# Tuning a nanobody against a CopG family regulator

The starting design is a nanobody that sits against a largely helical surface of its target, a CopG family transcriptional regulator from Planococcus.

Target: MSKIEPKRLNKQPVEWELSELARNTVKHFSEYSERSEEAIVGRLIIGLLEDEDFVDWVRNKKNNKRILKELGLKLNDDL

Starting design: QVQLQESGGGLVMTGGSLRLSCAVSGRTDSIKIIAWFRQAPGKEREFVSGMLWKVGLSYSADSVKDRFTISRDKTKNTVYLQMNSLKPEDTAVYYCAAILRLDDGLSTSESEYDYWGQGTQVTVSS

The two are predicted to dock like this:
Amino acid sequence: MSKIEPKRLNKQPVEWELSELARNTVKHFSEYSERSEEAIVGRLIIGLLEDEDFVDWVRNKKNNKRILKELGLKLNDDL
Amino acid sequence: QVQLQESGGGLVMTGGSLRLSCAVSGRTDSIKIIAWFRQAPGKEREFVSGMLWKVGLSYSADSVKDRFTISRDKTKNTVYLQMNSLKPEDTAVYYCAAILRLDDGLSTSESEYDYWGQGTQVTVSS
């Protein structure tokens, strides 16, 4: 009997340049919340999937199947 | 508070189709993800398919992603699971669940879902 596995953590480093304000903000929010900086940033980035203009841009893009496959997502057709 | 009520279960033959419904009420504007889980007899409850409620993006377990489609009707506050090409191993009680927060990733763990329906039985016969 298989158990639902804990969330897979296929995490990889990224090389981004962030402003001093952004770096210090996540540093202190991490201290406040007792969550890792990567968890905080990851959650905020996943929130971009709720941006309706971004999702509409994906919907209207020619051959958007590559984008959706990379994200592991499908657009639900409204009809 | 969010209330969830599943319907549409039943007996269907292998290769057949069935559509489940989940009626959502209460503070529906607070929902981030609605998902379907299922539990076969003697097994752990497992993730089937989920949806970002606001925008309609969805994700599914690999075992069903080519056969099952989650969808919604926001005017009726209802989520659907269209199940095609059904197999005996799809036999289970199907549950609708919701969470009101996002995390680093789209949740597939039942422990992260706060609100649950009572379940609806799906039986696939040969």

Numbering is sequential along each chain. The binder's CDR2 covers target Leu49, Glu50 and Val55 and runs alongside the target loop from Leu73 to Asn76. CDR3 lies against target Gly42, Arg43 and Ile46, while CDR1 reaches target Glu50.

Every structure and effect on binding here is a computed estimate, plausible but unmeasured. Each trial mutates the running best, initially the starting design.

## Trial 1

Problem: Binder Val55 rests against target Glu50, Glu52 and Val55, and binder Asp103 forms a salt bridge with target Arg35. Is the combination Val55Ala, Gly56Ala, Asp103Pro and Gly105Ala an upgrade?

Solution: No, a predicted downgrade. Binder Ala56 gains a backbone hydrogen bond with target Asn76, but Ala55 only grazes the target and the salt bridge disappears. Lost packing may contribute, though no mutation is isolated.

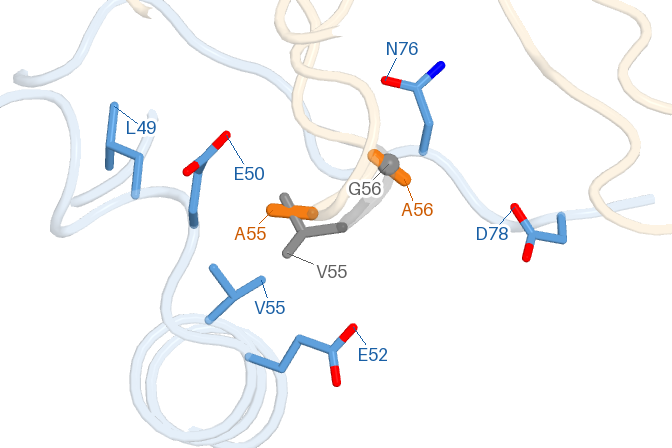
Val55Ala and Gly56Ala near target Glu50, Val55 and Asn76, with old side chains gray, new ones orange and target residues blue. Dashes in these pictures mark polar contacts in a single prediction; the text goes by what most predictions agree on, which may be fewer bonds.

## Trial 2

Problem: Binder Leu57 nestles among target Leu49, Val55, Leu73 and Leu75, while binder Ser58 and Leu102 hydrogen-bond to target Lys74 and Arg43, respectively. Is the Gly56Lys, Leu57Ala, Ser58Ala and Leu102Pro variant going to bind worse?

Solution: Yes, far worse in the prediction, with no reliable placement. Alanine probably leaves a hydrophobic gap, and proline may distort CDR3.

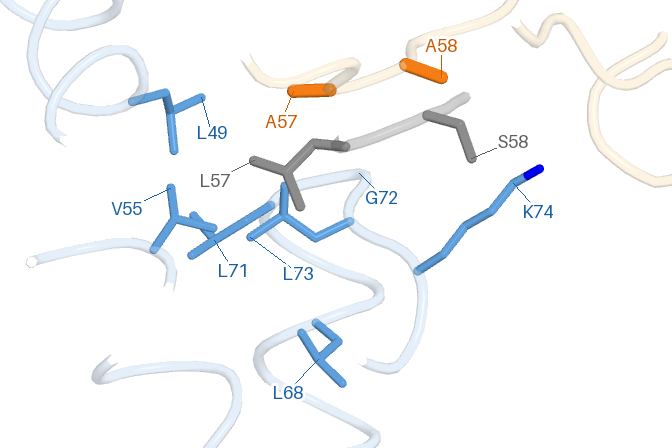
Leu57Ala and Ser58Ala near target Leu49, Leu73 and Lys74.

## Trial 3

Problem: Binder Lys54 and Val55 touch target Glu52, and binder Leu102 lies against target Ile46 and Glu50. Do Lys54Arg, Val55Tyr, Leu102Gln and Ser109Thr leave binding unchanged?

Solution: No, predicted binding drops sharply, and the complex is uncertain. Crowding at binder position 55 or added polarity at 102 could be responsible.

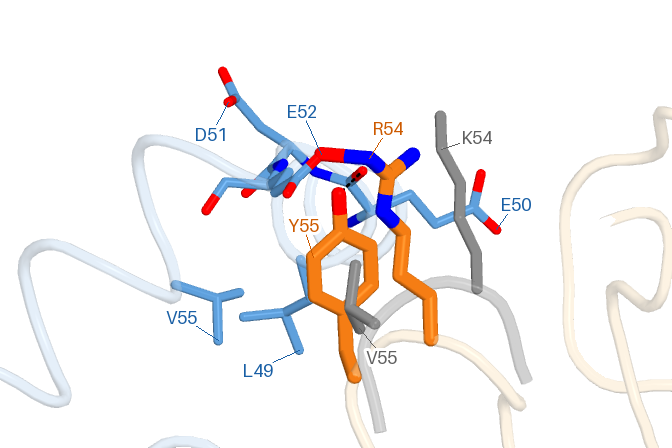
Val55Tyr and Lys54Arg near target Glu50, Glu52 and Val55.

## Trial 4

Problem: Binder Leu106 brushes target Ile46, Leu49 and Leu73. Is binding worse or better with Leu106Tyr?

Solution: Much worse, as modelled. No dependable arrangement emerges, so contacts cannot explain why this design tolerates the ring so poorly.

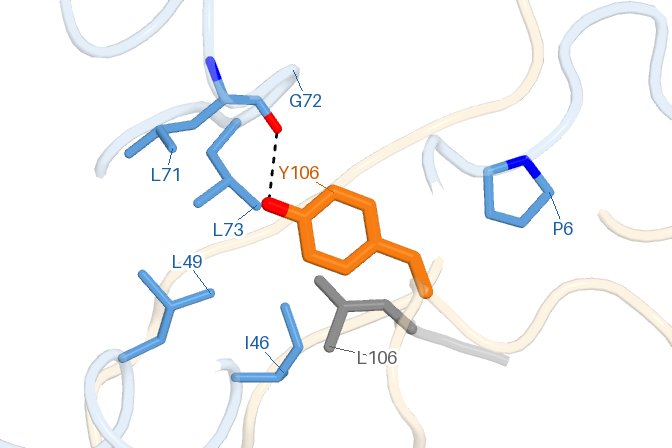
Leu106Tyr near target Ile46, Leu49 and Leu73.

## Trial 5

Problem: Binder Leu52 contacts target Leu49, and binder Asp103 pairs with target Arg35. How does the Met51Thr, Leu52Val, Gly56Thr and Asp103Trp variant stack up against the running best?

Solution: Far behind on predicted binding, without a trustworthy structure. Three new beta-branched residues might reshape CDR2, but the tryptophan could also matter.

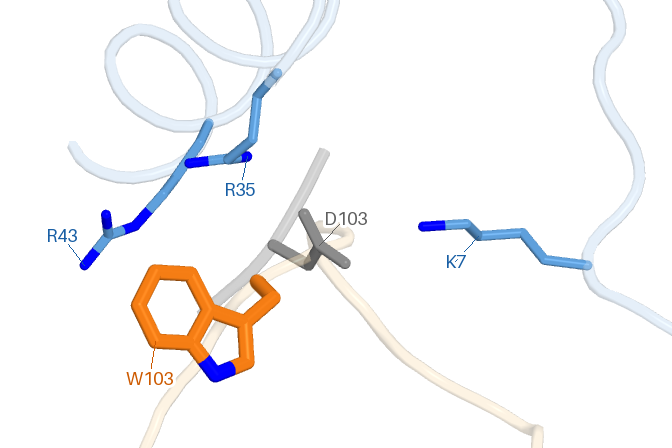
Asp103Trp laid onto the earlier design's pose, near target Arg35 and Arg43.

## Trial 6

Problem: Binder Gly56 skims target Lys74 and Asn76. Before Gly56Tyr goes on an order sheet, does it hurt binding?

Solution: Yes, predicted binding suffers badly, and the binder's placement is unclear. The loop may need glycine's flexibility or lack room for a ring.

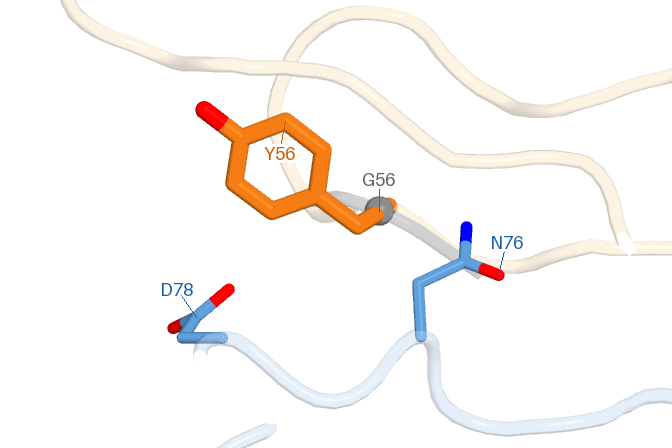
Gly56Tyr laid onto the earlier design's pose, near target Asn76 and Asp78.

## Trial 7

Problem: Binder Ser58 pairs backbone to backbone with target Lys74 and hydrogen-bonds to target Asn76. Is Ser58Lys an upgrade?

Solution: No, a large predicted downgrade, with no convincing complex. A positive charge beside target Lys74 may be repelled.

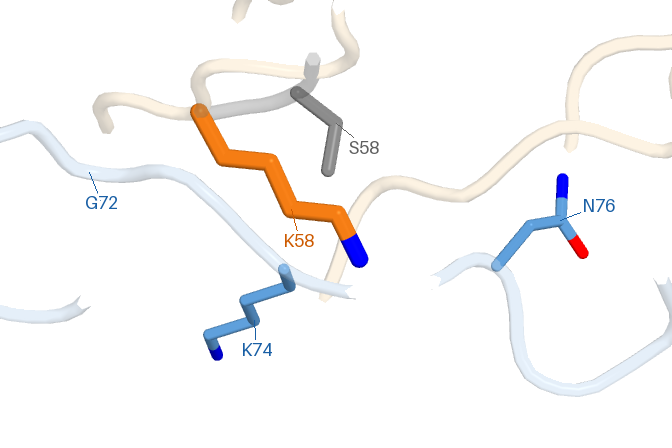
Ser58Lys near target Lys74 and Asn76.

## Trial 8

Problem: Binder Val55 and Leu102 both touch target Glu50, whereas binder Ile33 and Thr108 make no steady contact. Is the Ile33Thr, Val55Tyr, Leu102Asp and Thr108Ile variant going to bind worse?

Solution: Yes, it is expected to bind far worse, and its position is unresolved. Aspartate would replace hydrophobic packing with a like charge beside target Glu50, one possible cause among several.

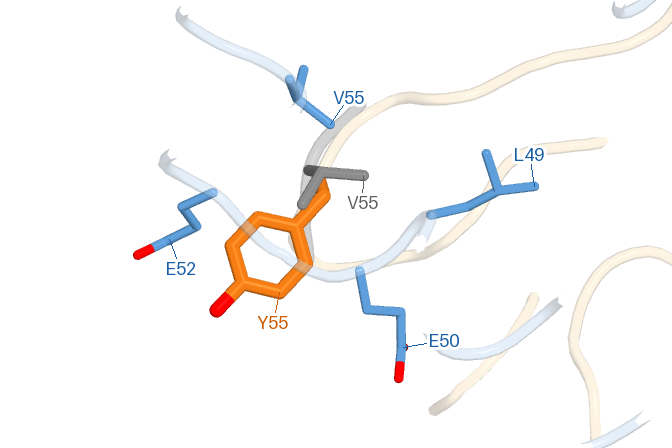
Val55Tyr laid onto the earlier design's pose, near target Glu50, Glu52 and Val55.

## Trial 9

Problem: Binder Asp103 makes the salt bridge to target Arg35. Does Asp103Leu leave binding unchanged?

Solution: Yes, essentially unchanged in the prediction, and the mutation is not kept. The leucine lightly touches target Arg43 and Ile46, and binder Leu106 settles against target Leu73. The salt bridge appears dispensable.

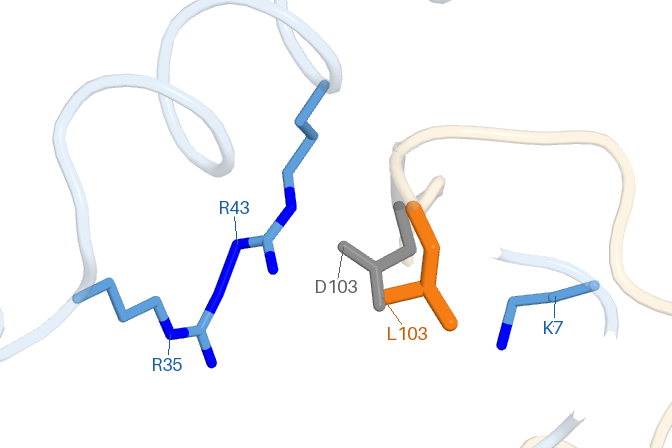
Asp103Leu near target Arg35 and Arg43.

## Trial 10

Problem: Binder Leu57 and Ser58 hold the target loop around Lys74, while binder Asp103 and Asp104 meet target Arg35 and Gly42. Is binding worse or better with Leu57Ile, Ser58Trp, Asp103Glu and Asp104Glu?

Solution: Far worse, as computed, with no credible docking. Isoleucine may fit leucine's hydrophobic site poorly, although the other mutations cloud the cause.

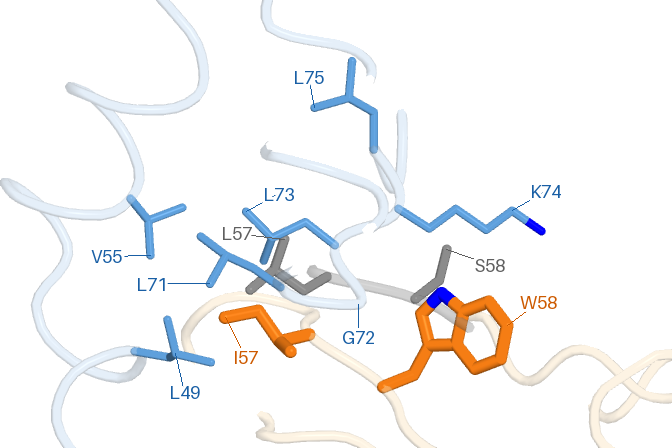
Leu57Ile and Ser58Trp near target Leu49, Leu73 and Lys74.

## Trial 11

Problem: Binder Leu106 makes only glancing contact with target Ile46, Leu49 and Leu73. How does Leu106Gly stack up against the running best?

Solution: Far behind on predicted binding, with no settled orientation. A side chain here may shield hydrophobic surface or support the shape of CDR3.

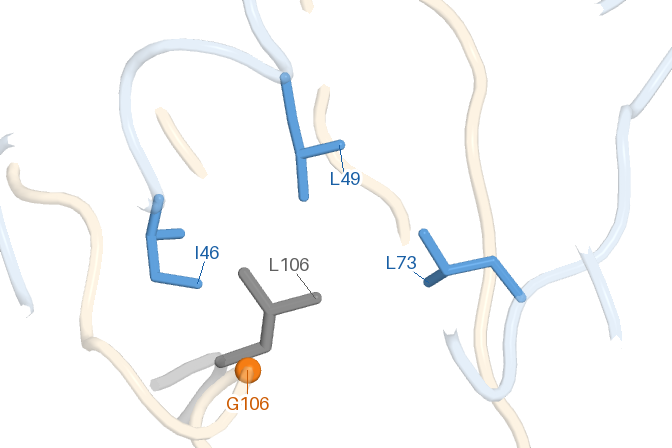
Leu106Gly near target Ile46, Leu49 and Leu73.

## Trial 12

Problem: Binder Val55 sits against target Glu50, Glu52 and Val55. Before Val55Thr is ordered, does it hurt binding?

Solution: No, it is predicted to help, and it joins the running best. Threonine keeps that packing and hydrogen-bonds to the backbone of target Leu49, although binder Asp103 loses its salt bridge. A hydroxyl on a valine-sized side chain probably suits this partly polar spot.

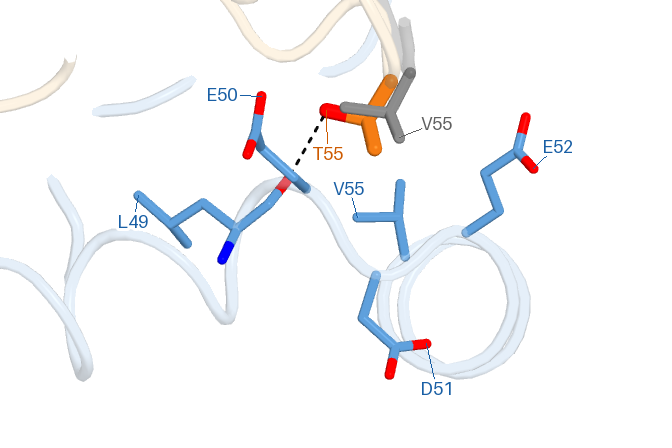
Val55Thr near target Leu49, Glu50 and Glu52.

## Trial 13

Problem: Binder Thr55 now bonds to target Leu49, binder Leu57 covers the hydrophobic patch, and binder Ser58 bonds to target Lys74 and Asn76. Is the combination Thr55Arg, Leu57Val, Ser58Asn and Gly105Ala an upgrade?

Solution: No, a steep predicted downgrade, leaving the interface undefined. Arginine may be too large and valine too short for their sites.

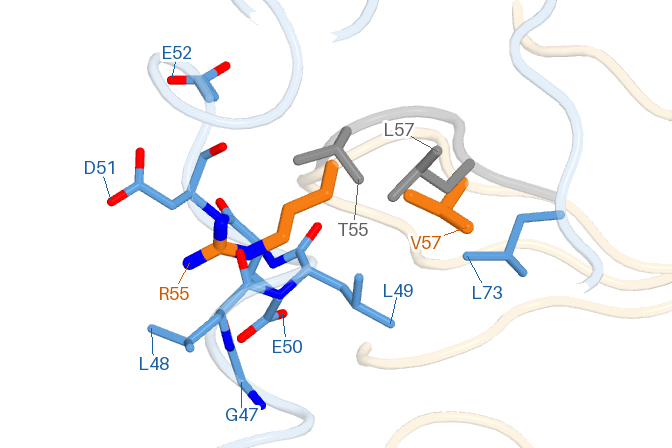
Thr55Arg and Leu57Val laid onto the earlier design's pose, near target Leu49, Glu50 and Leu73.

## Trial 14

Problem: In the running best, binder Leu106 leans on target Leu49. Is the Leu106Tyr variant going to bind worse in this background?

Solution: Yes, worse in the prediction. Tyrosine hydrogen-bonds to the backbone of target Leu71 and rests on target Leu73, while binder Arg101 approaches the like charge of target Arg35. These contacts do not clearly explain the loss.

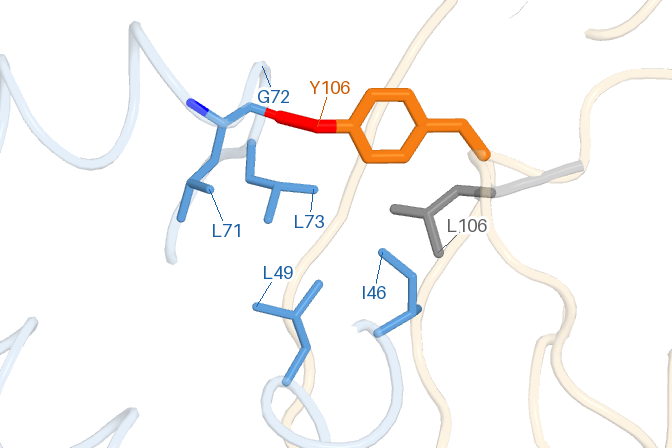
Leu106Tyr near target Leu49, Leu71 and Leu73.

## Trial 15

Problem: Binder Gly105 just reaches target Ile46. Does Gly105Ile leave binding unchanged?

Solution: Yes, predicted binding is about the same, and glycine stays. Isoleucine only grazes target Lys7 and Ile46, so it probably buries little surface.

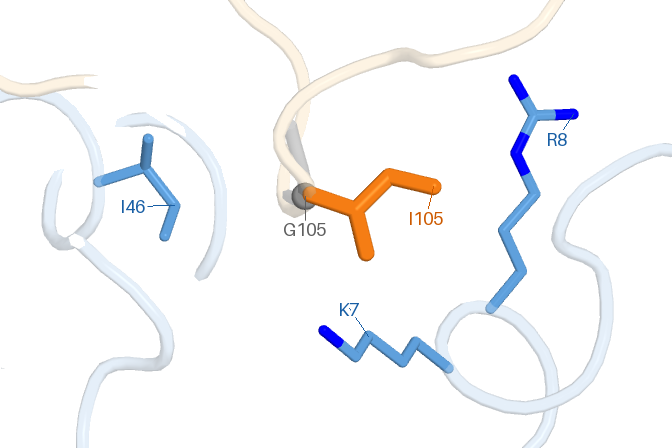
Gly105Ile near target Lys7 and Ile46.

## Trial 16

Problem: Binder Leu102 presses against target Ile46 and Glu50, and its backbone hydrogen-bonds to target Arg43. Is binding worse or better with Leu102Met?

Solution: Worse, as modelled. Methionine keeps the same contacts, so they offer no explanation. Its more flexible chain may cost more to hold still.

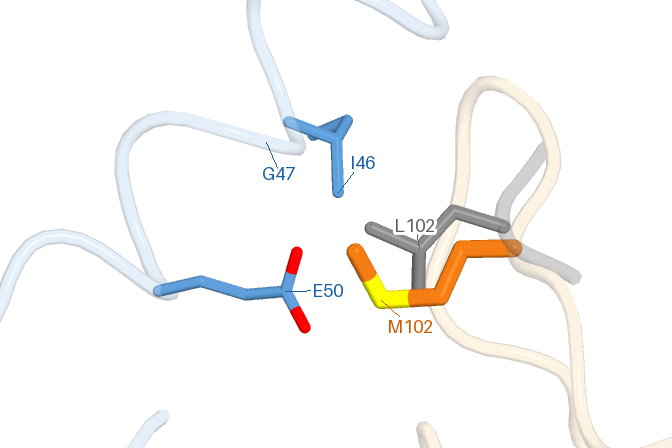
Leu102Met near target Ile46 and Glu50.

## Trial 17

Problem: Binder Gly105 still lies at the edge of target Ile46. How does Gly105Leu stack up against the running best?

Solution: Roughly level on predicted binding, and it is not carried forward. Like isoleucine, leucine scarcely engages target Ile46, suggesting room but little to grip.

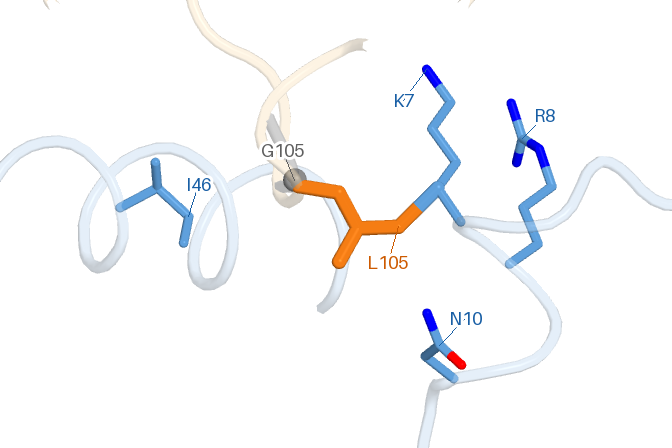
Gly105Leu near target Lys7, Arg8 and Ile46.

## Trial 18

Problem: Binder Ser58 hydrogen-bonds to target Lys74 and Asn76. Before Ser58Tyr goes on order, does it hurt binding?

Solution: No, it is expected to help, and it joins Thr55 in the running best. The backbone bond to target Lys74 survives, and packing against target Lys74 and Leu75 replaces the bond to Asn76. The ring probably benefits from covering lysine's hydrocarbon stem without adding charge.

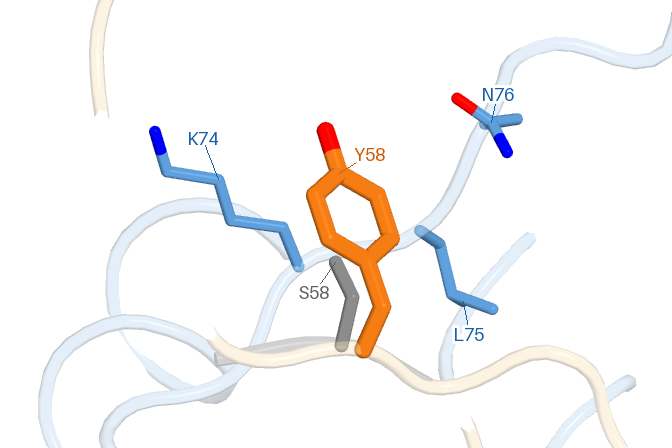
Ser58Tyr near target Lys74, Leu75 and Asn76.

## Trial 19

Problem: Binder Lys32 pairs with target Glu50, binder Leu52 and Leu106 touch target Leu49 and Leu73, respectively, and binder Asp103 makes only light contact. Is the combination Lys32Arg, Leu52Ile, Asp103Gln and Leu106Tyr an upgrade?

Solution: Yes, a predicted upgrade, and all four are kept. On the binder, Arg32 preserves the salt bridge, Ile52 reaches both target Leu49 and Glu50, and Gln103 remains peripheral. Tyr106 hydrogen-bonds to the backbone of target Leu71 and lies against target Gly72 and Leu73. Since Leu106Tyr alone lowers predicted binding, its companions may accommodate it or outweigh its cost. No single mutation can take the credit.

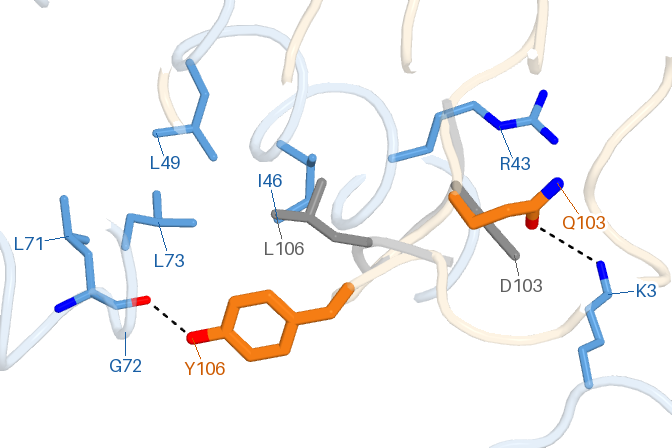
Leu106Tyr and Asp103Gln near target Arg43, Leu71 and Leu73.

## What this target wants

The overall best design comes from trial 19. It carries Lys32Arg, Leu52Ile, Val55Thr, Ser58Tyr, Asp103Gln and Leu106Tyr, and is predicted to bind far better than the start, with a confidently modelled interface.

Final design: QVQLQESGGGLVMTGGSLRLSCAVSGRTDSIRIIAWFRQAPGKEREFVSGMIWKTGLYYSADSVKDRFTISRDKTKNTVYLQMNSLKPEDTAVYYCAAILRLQDGYSTSESEYDYWGQGTQVTVSS

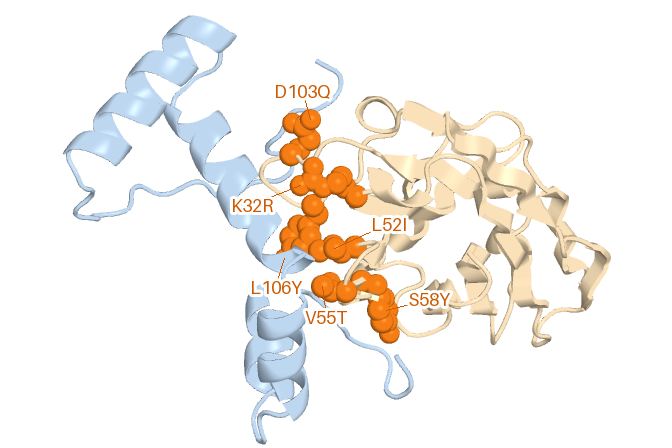
The final complex, with the target pale blue, the binder pale orange and side chains that differ from the start as orange spheres.

In CDR2, the predictions favor a compact hydrogen-bond donor, threonine, at binder position 55 and an uncharged ring, tyrosine, at 58 beside target Lys74. Between them, binder Leu57 covers target Leu49, Val55, Leu73 and Leu75. It looks central, though it is never mutated alone.

Elsewhere on the binder, they favor leucine at 102 against target Ile46, a retained positive charge at 32 facing target Glu50, and a substantial side chain at 106, where tyrosine appears in an improved design only alongside other mutations. Positions 103 and 105 tolerate the single mutations tried but gain nothing from them.

The predictions argue against tyrosine at binder position 56, lysine at 58, glycine at 106 and even a conservative methionine at 102.